# Refining an antibody Fv against a thioredoxin-like protein

The target, a thioredoxin-like fold domain-containing protein from an unclassified Chloroflexota bacterium (possibly just one domain of it): MEIKILCYRTPVCYSVWRVVQQAINQLSPQFPDADITINMIKDSTEIAKYTHNLLLPSLVINEKLICSGHIPSNEEVVAWLQVALATSGYQPVAMNG

The starting antibody Fv: VH: QVQLVQSGAEVKKPGSSVKVSCKASGGTISNSGLSWVRQAPGQGLEWMGWILPIYDFANYAQKFQGRVIITADESSNTAYMELNSLKSEDTAVYYCAKQADFYYDDSGFNYDDALDIWGQGTMVTVSS VL: DIVLTQTPLSLPVSLGDQASISCRSSQSLLDGDGNYYLHWYLQKPGQSPKLLIYKVSNRDSGVPDRFSGSGSGTDFTLKISRVEAEDLGVYFCSQTDSDLRSTFGAGTKLELK

The two are predicted to dock like this:
């Protein structure tokens, strides 16, 4: 599963990255076998593949544009990743302490 | 208003190391980048590197790569710059400087990278 | 590294003169977002640098409107319409790339004739 963060400037990229990484950390007990890659895309030619008129930053999950123009909330990213993991064939395991 | 207060002047011998602190008050270092800039006597400004404290991510000028370590301690609201293997040409005033926080405009979410808050400077003298 | 060349290195003036300082970069400073991250700082004698103008033409809070910035591509200019005694010091341009790696010009000393 691949996550792309579209952004021109590194600090904006890391702002989205932090929320995404926190969501991955929250989900890792449920999806211990998930292979998740995060890539920061700053090249304008590559960004244009997903949008020409988009407010940045933007988040792309498995080649699908999910949000644009703002830093998503932790709850939003968790929800989107749960759906994307299930769609990719990963099944959640029970979370017990 | 955010203020940056740096540690006091230091006299060092060649081959030693120095660690300069930069404590923020009136705001947090976590929401912005922080740079270190030095100025040798009678000379211009030389950027050394920066840190994004919230990500524990630092970048360095090529000239200082391998000799400088920039860190931050969010709990004490303090950034640090350590310069190793000191030489006489490292004699300079060392500044910490902070960027503005993140903001939104008509192009989306942005980050102003200009250095709008500067510390008072720390004189480091390297002599035998 | 991007090299910034300031001219002149020394600018003698009388109070009330207009002043113009040039900053030229070794390559275009146009970012992917359409902005130029080219900034101007003033360092008065014995003081830390202070931000004057950010992103070519935006004055920092409290900066008088006698200061103006302009430019694009590789050529940038700071102008002072009427020099006052408080404006004396060394002016630095700087640029920041998309990874916030910075370089500074060598400085222009604005001083009395």
């Amino acid at each position: 599963m691949e996550i792309k963060i579209l952004c021109y400037r590194t600090p904006v990229c890391y702002s989205v990255w932090r929320v995404v990484q926190q969501a991955i950390n929250q989900l890792s007990p449920q999806f211990p076998d998930a292979d998740i890659t995060i890539n920061m895309i700053k090249d304008s030619t590559e960004i244009a593949k997903y949008t020409h008129n988009l407010l940045l930053p933007s988040l792309v999950i498995n080649e699908k544009l999910i949000c644009s123009g703002h830093i998503p909330s932790n709850e939003e990213v968790v929800a989107w990743l749960q759906v994307a993991l299930a769609t990719s064939g990963y099944q959640p395991v029970a979370m017990n302490g | 208003q955010v203020q940056l207060v740096q540690s006091g002047a230091e006299v060092k011998k060649p081959g030693s190391s120095v660690k300069v602190s930069c404590k923020a008050s009136g705001g947090t270092i976590s929401n912005s980048g922080l740079s270190w800039v030095r100025q040798a006597p009678g000379q211009g400004l030389e950027w050394m590197g920066w840190i994004l404290p919230i990500y524990d991510f630092a970048n360095y000028a090529q000239k200082f790569q391998g000799r400088v370590i920039i860190t931050a301690d969010e709990s004490s609201n303090t950034a640090y710059m350590e310069l190793n293997s000191l030489k006489s040409e490292d004699t300079a005033v060392y500044y910490c400087a902070k960027q503005a926080d993140f903001y939104y405009d008509d192009s989306g979410f942005n980050y102003d990278d200009a250095l709008d808050i500067w510390g008072q400077g720390t004189m480091v003298t390297v002599s035998s | 590294d991007i090299v910034l060349t300031q001219t002149p290195l020394s600018l003698p003036v009388s109070l009330g003169d207009q002043a113009s300082i040039s900053c030229r970069s070794s390559q275009s400073l146009l970012d992917g977002d359409g902005n130029y991250y080219l900034h101007w700082y003033l360092q008065k004698p014995g003081q830390s640098p202070k931000l004057l103008i950010y992103k070519v033409s935006n004055r920092d809070s409290g900066v008088p409107d006698r200061f103006s910035g302009s430019g694009s591509g590789t050529d940038f200019t700071l102008k002072i319409s009427r020099v006052e005694a408080e404006d004396l010091g060394v002016y630095f341009c700087s640029q920041t790339d998309s990874d916030l790696r910075s370089t500074f010009g060598a400085g222009t000393k604005l001083e009395l004739k």

The site runs from the target's loop residues Y8 and R9 into a helix spanning T10 to R18, with K42, L56, P57 and G69 to I71 on nearby loops. The antibody's light chain meets Y8 to P11 and K42, while its heavy chain covers the helix and reaches R9, H70 and I71. Numbering is sequential along each chain, not by an antibody convention.

All structures and binding outcomes here are computational predictions, presumably reasonable guesses but not measured results. Each round mutates the best design so far, called the parent.

## Round 1

Heavy-chain F109→R replaces a CDR-H3 ring lying against target V12 and I71. The model's output is essentially unaltered binding, so the parent stays. Arginine only grazes target L56 and G69, but heavy-chain D106 gains a backbone hydrogen bond with I71, which may offset the lost packing.

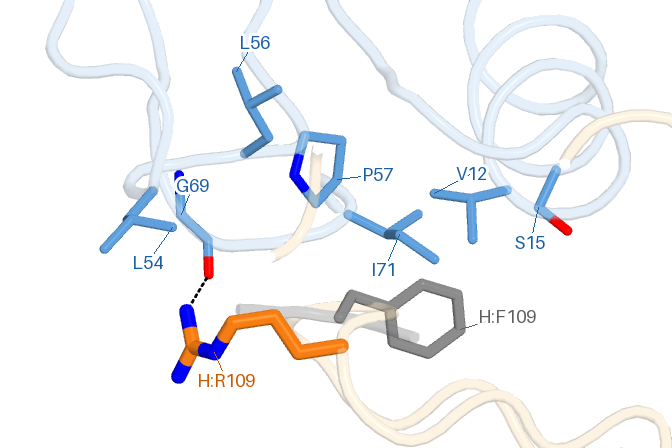
Heavy-chain F109→R near target V12, L56, G69 and I71, with the old side chain gray, the new one orange and target residues blue. Each close-up shows one of several predicted models, with close polar atoms joined by dashes; the discussion ignores those that don't recur across predictions.

## Round 2

Heavy-chain Y104→L and F109→V come with light-chain L100→Y. Y104 touches target H70 and hydrogen-bonds to the I71 backbone, F109 covers V12 and I71, and L100 meets P11. Predicted binding worsens, and the parent stays. No reliable pose emerges. Shrinking both CDR-H3 aromatics may remove too much surface, though the light-chain mutation could also be responsible.

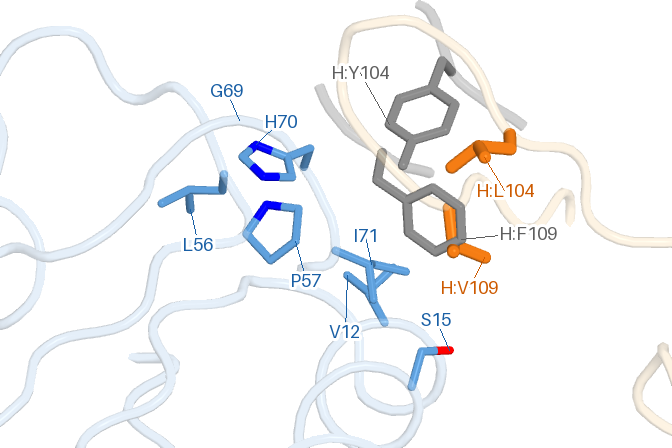
Heavy-chain F109→V and Y104→L near target V12, H70 and I71.

## Round 3

Heavy-chain G33→A and F57→K join light-chain S98→D. G33 has no stable target contact, F57 rests on Y14, and S98 hydrogen-bonds to K42 and, through its backbone, to T10.

This variant is a keeper, predicted to bind better, and becomes the parent. D98 retains the T10 bonds and forms a salt bridge with K42. K57 still rests on Y14, and A33 makes no lasting contact. The new charge pair is a plausible cause, but the three mutations are not separated.

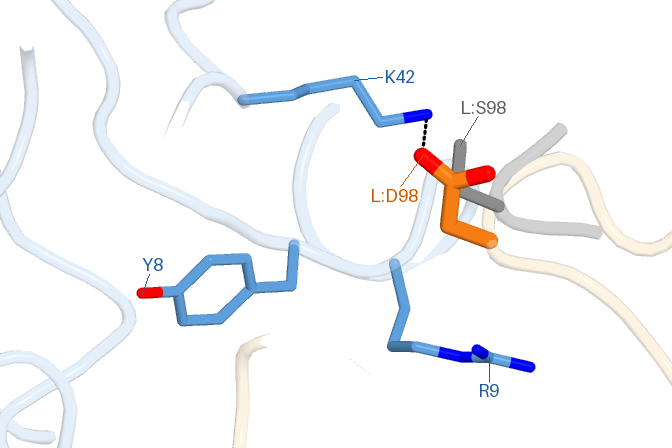
Light-chain S98→D beside target Y8, R9 and K42.

## Round 4

The binder is altered by heavy-chain F109→W, enlarging a ring that now touches target V12, P57 and I71. Its modelled grip stays about as it was, and the parent is retained. Tryptophan keeps P57 and I71 and hydrogen-bonds to the G69 backbone, while heavy-chain F102 shifts from I71 to P11 and V12. The bigger ring seems to redistribute contacts without net benefit.

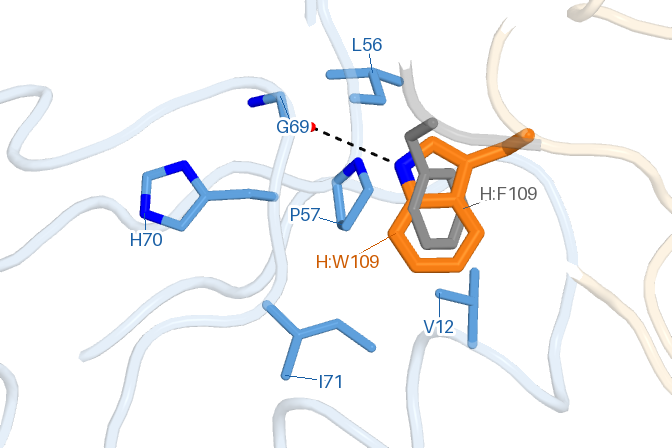
Heavy-chain F109→W among target V12, P57, G69 and I71.

## Round 5

Heavy-chain D113→E and light-chain D31→Y change two residues that form salt bridges with target R9; D31 also lies against it. Following these mutations, the target is predicted to be bound far better, and the variant becomes the parent.

E113 keeps its salt bridge and adds packing against R9, while Y31 only brushes it. In the heavy chain, F102 gains P11 and V12, and F109 gains H70 as Y104 lets go of H70 and I71. Glutamate's extra methylene may let the charges pair with the loop better seated, although Y31 could contribute too.

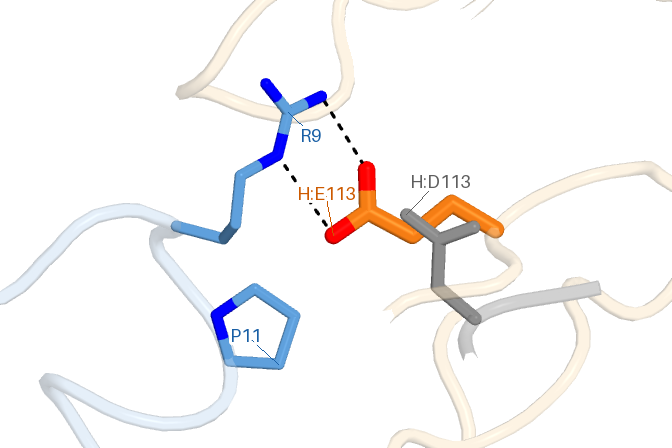
Heavy-chain D113→E beside target R9 and P11.

## Round 6

Heavy-chain I29→F, L52→F and Q99→Y add three rings. Of the old residues, only L52 steadily touches the target, at Y14. The model's output is impaired binding, so the parent stays. F52 reaches both P11 and Y14, the other new rings make no stable contact, and heavy-chain F102 loses P11, V12 and I71. The added bulk may displace a more useful ring.

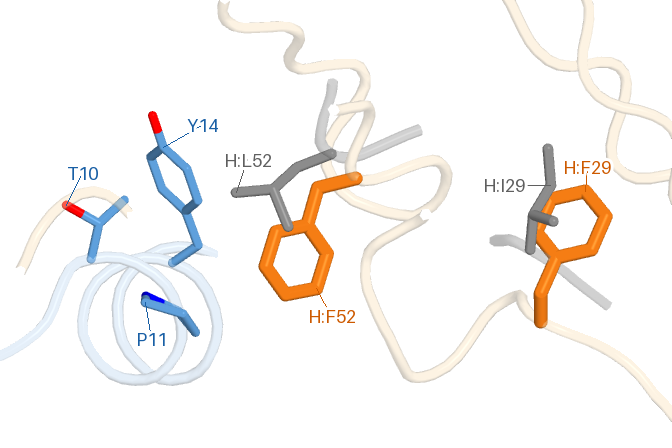
Heavy-chain L52→F and I29→F, with target T10, P11 and Y14.

## Round 7

Heavy-chain Y104→N accompanies light-chain D99→Y. Y104 now only skims target G69, whereas D99 hydrogen-bonds to T10 and pairs with K42. Predicted binding worsens sharply, leaving the parent in place. The model finds no dependable pose. Removing an acid from K42 is the likelier cause, but Y104 might also support its own loop.

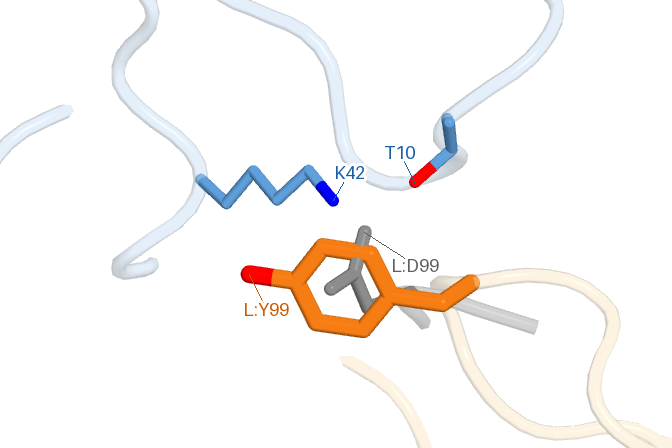
Light-chain D99→Y near target T10 and K42.

## Round 8

Heavy-chain I54→L swaps isomers at a CDR-H2 position touching target R18. This variant is a keeper, expected to bind better, and becomes the parent. Leucine touches the same arginine, so the contacts do not explain the gain. Moving the branch farther from the backbone may ease the fit.

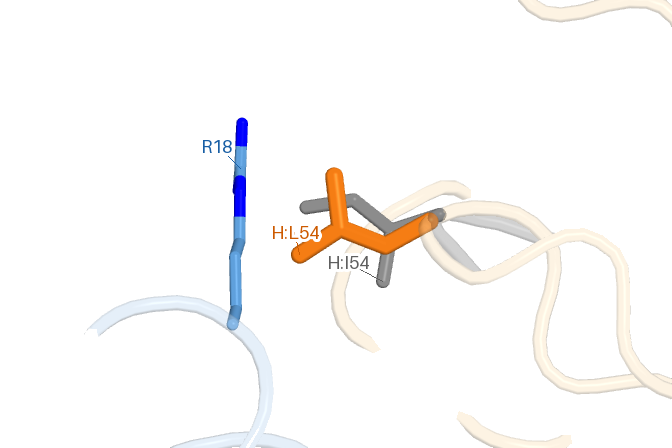
Heavy-chain I54→L beside target R18.

## Round 9

The binder is altered by light-chain Y31→F, removing the hydroxyl from a CDR-L1 residue that just brushes target R9. Its predicted grip loosens, and the parent stays. Phenylalanine actually lies against both Y8 and R9, so lost contact is not the explanation. The hydroxyl may suit this polar, probably exposed edge.

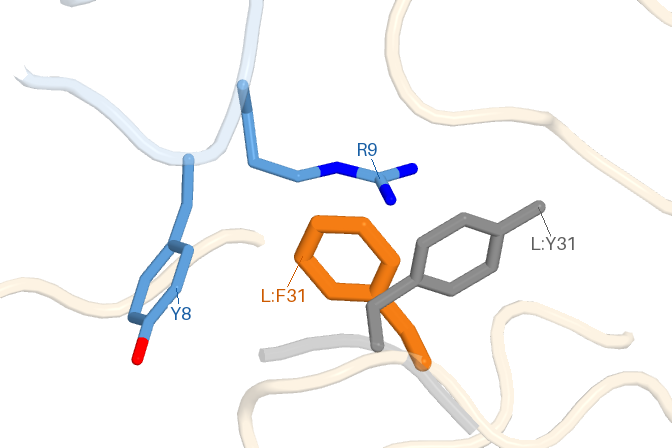
Light-chain Y31→F beside target Y8 and R9.

## Round 10

Light-chain D98→W replaces the CDR-L3 aspartate that nestles against target R9 and K42, forms a salt bridge with K42, and makes backbone hydrogen bonds to T10 and K42. Following this mutation, the target is predicted to be bound far worse than by the parent, which stays. No credible pose appears. Tryptophan cannot pair with lysine's charge as an acid does and is probably too large here.

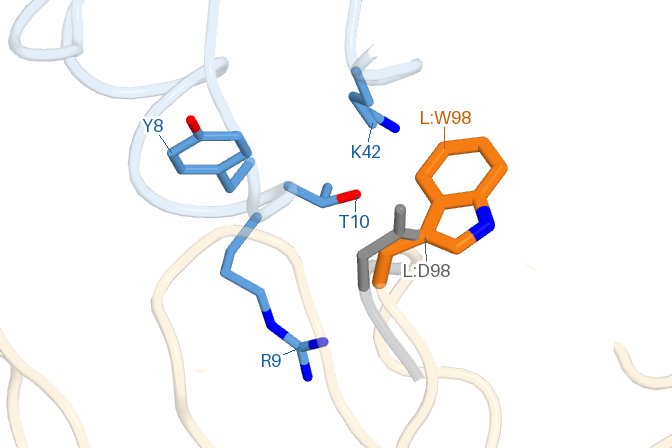
Light-chain D98→W near target Y8, R9, T10 and K42.

## Round 11

Heavy-chain E113→D shortens the acid paired with target R9, while light-chain D98→E lengthens the one paired with K42. The model's output is greatly impaired binding, and the parent stays. D113 keeps its salt bridge but stops packing against R9. E98 keeps the T10 bonds but loses K42 and R9. Both charges are preserved, so side-chain length probably matters at one or both positions.

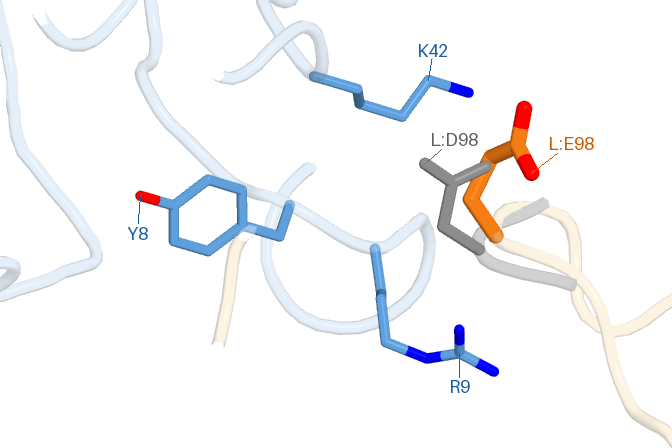
Light-chain D98→E near target Y8, R9 and K42.

## Round 12

Heavy-chain F109→H comes with light-chain D97→Y and L100→V. F109 touches target V12, P57, H70 and I71, the D97 backbone bonds to R9, and L100 meets P11. Predicted binding worsens greatly, so the parent stays.

The pose shifts. H109 has no stable contact, V100 moves to T10, Y97 keeps the backbone bond, and heavy-chain F102 loses V12 and I71. Weaker coverage of that hydrophobic patch may explain the loss, though no single mutation can be blamed.

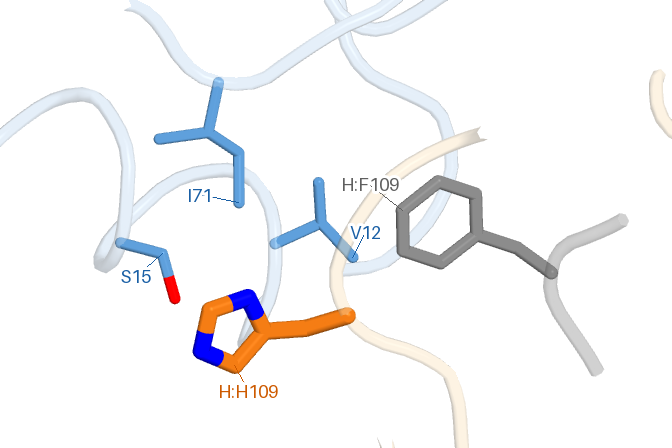
Heavy-chain F109→H with target V12, S15 and I71, the old binder overlaid on the new pose.

## Round 13

Heavy-chain L52→V shortens the CDR-H2 residue resting on target Y14. This variant is dropped, being predicted to bind far worse, and the model cannot place it reliably. Valine may fall short of Y14, or its branch near the backbone may disturb the loop.

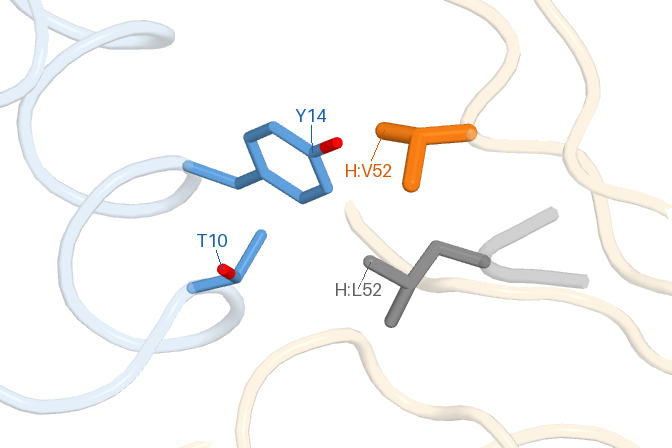
Heavy-chain L52→V near target T10 and Y14.

## Round 14

The binder is altered by heavy-chain F109→R, Y111→V and E113→D. F109 covers the target's V12 and I71 patch, Y111 touches Y8, R9 and V12, and E113 pairs with R9. Its modelled grip loosens greatly, and the parent stays.

The pose moves, R109 and V111 make no lasting contact, and D113 keeps only the salt bridge. Since F109→R was tolerated in the starting design, the other mutations, or the combination, are more suspect.

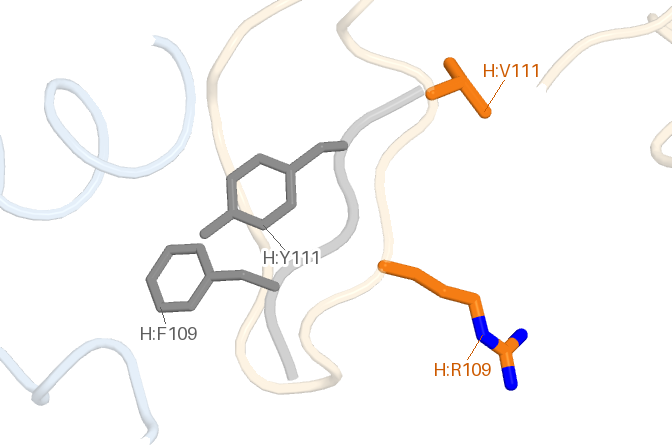
Heavy-chain F109→R and Y111→V, the old binder overlaid on the new pose, with no target residue close enough to draw.

## Round 15

Heavy-chain Y111→V joins light-chain G34→D and D98→L. Y111 lies against target Y8, R9 and V12, G34 has no steady contact, and D98 engages R9, T10 and K42. Following these mutations, the target is predicted to be bound far worse, so the parent remains. No trustworthy pose results. Losing either the ring or the acid at K42 could account for this.

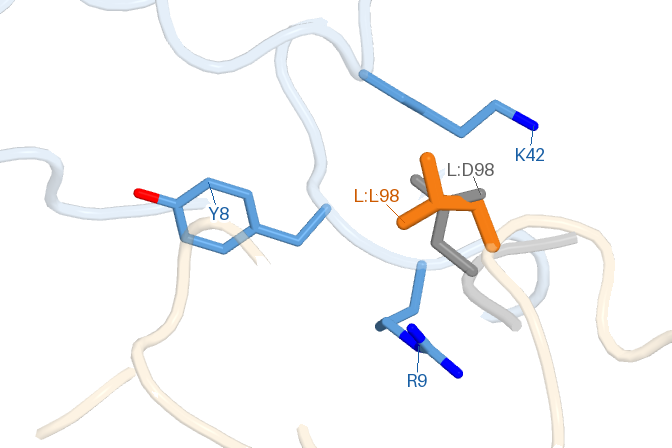
Light-chain D98→L near target Y8, R9 and K42.

## Round 16

Heavy-chain F102→Y adds a hydroxyl, while light-chain Y31→F and Y37→F each remove one. F102 touches target P11, V12 and I71; Y37 lies against R9, which Y31 grazes. The model's output is severely impaired binding, and the parent stays.

Y102 keeps only P11, while F31 touches Y8 and R9, and F37 stays on R9. A hydroxyl may fit poorly in the nonpolar patch, but Y31→F already lowers predicted binding alone, and Y37→F may add to it.

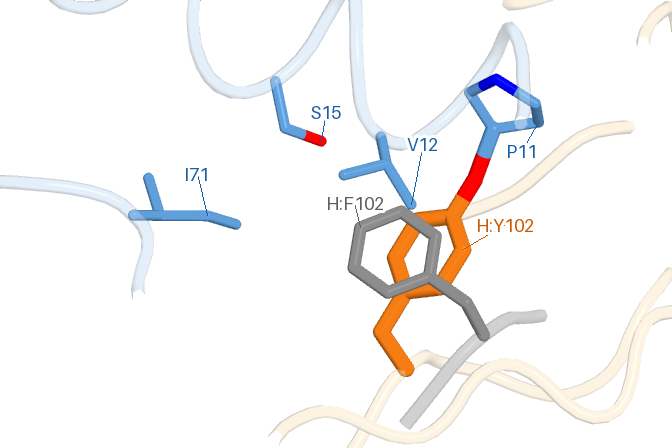
Heavy-chain F102→Y near target P11, V12, S15 and I71.

## Round 17

Heavy-chain L52→M and K57→F change two residues resting on target Y14, and light-chain D98→I replaces a salt-bridge partner of K42. Predicted binding worsens sharply, and the parent stays. The model settles on no convincing pose. The result fits a preference for aspartate at light-chain 98, although the heavy-chain mutations may share responsibility.

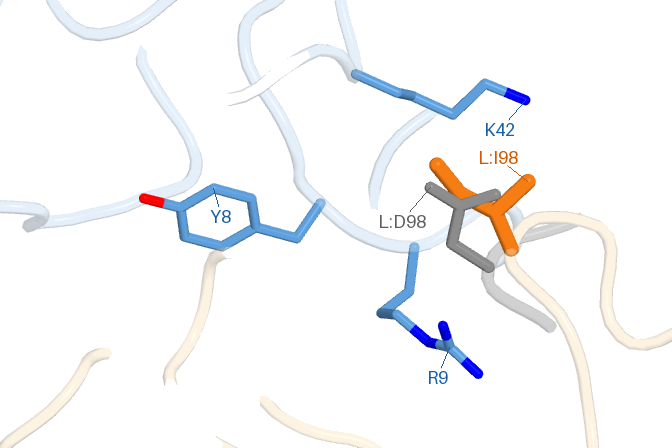
Light-chain D98→I near target Y8, R9 and K42.

## Round 18

Heavy-chain E113→D, alone, shortens the acid that both lies against target R9 and pairs with its charge. This variant is dropped, with far worse predicted binding. The salt bridge survives, but D113 and light-chain D98 both stop packing against R9.

Glutamate's reach therefore seems important, supporting its role in round 5. This mutation could also explain much of the loss in rounds 11 and 14, so those say little about their other mutations.

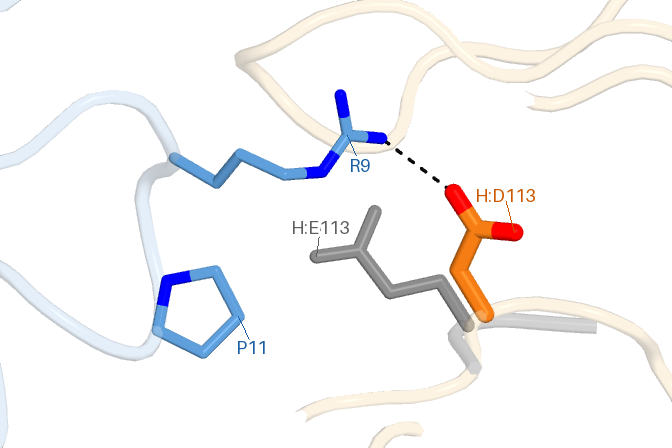
Heavy-chain E113→D beside target R9 and P11.

## The resulting design

The best design comes from round 8 and carries heavy-chain G33→A, I54→L, F57→K and D113→E with light-chain D31→Y and S98→D. It is predicted to bind far better than the start, with a confidently modelled interface.

Its sequence: VH: QVQLVQSGAEVKKPGSSVKVSCKASGGTISNSALSWVRQAPGQGLEWMGWILPLYDKANYAQKFQGRVIITADESSNTAYMELNSLKSEDTAVYYCAKQADFYYDDSGFNYDEALDIWGQGTMVTVSS VL: DIVLTQTPLSLPVSLGDQASISCRSSQSLLYGDGNYYLHWYLQKPGQSPKLLIYKVSNRDSGVPDRFSGSGSGTDFTLKISRVEAEDLGVYFCSQTDDDLRSTFGAGTKLELK

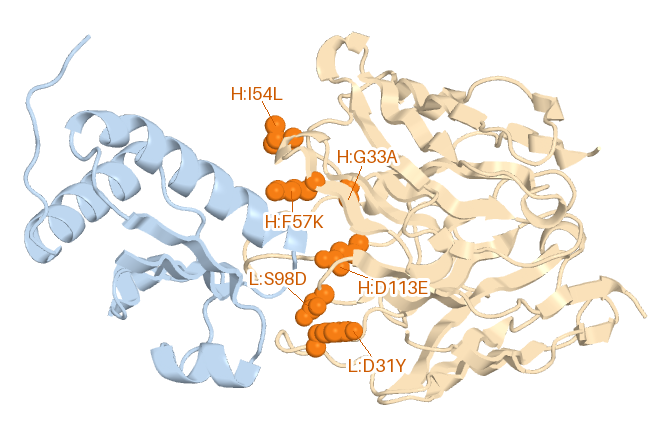
The final complex, target pale blue and binder pale orange, with side chains that differ from the start as orange spheres.

## What this target wants

The predictions favor well-placed acids at the target's R9 and K42. R9 prefers glutamate over aspartate at heavy-chain 113, with heavy-chain Y111 and light-chain Y37 alongside. K42 pairs with light-chain D98 and D99, which also hydrogen-bond to T10. At light-chain 31, tyrosine fares better than phenylalanine.

The target's P11, V12, P57 and I71 suit nonpolar cover, supplied by heavy-chain F102 and F109 and light-chain L100. Position 109 tolerates arginine or tryptophan in earlier parents, without gain. Along the helix, the model favors leucine at heavy-chain 52 against Y14 and at 54 against R18, while heavy-chain Y55 touches Y14, W17 and R18 and hydrogen-bonds to S15.

The clearest things to avoid are shortening heavy-chain E113, putting valine at heavy-chain 52 and putting tryptophan at light-chain 98. Other replacements of light-chain D98 or D99 and heavy-chain F102 or Y111 also fare badly in the predictions, though only in combination with other mutations. Neither an extra contact nor a conserved charge guarantees better predicted binding, since length and shape appear to count too.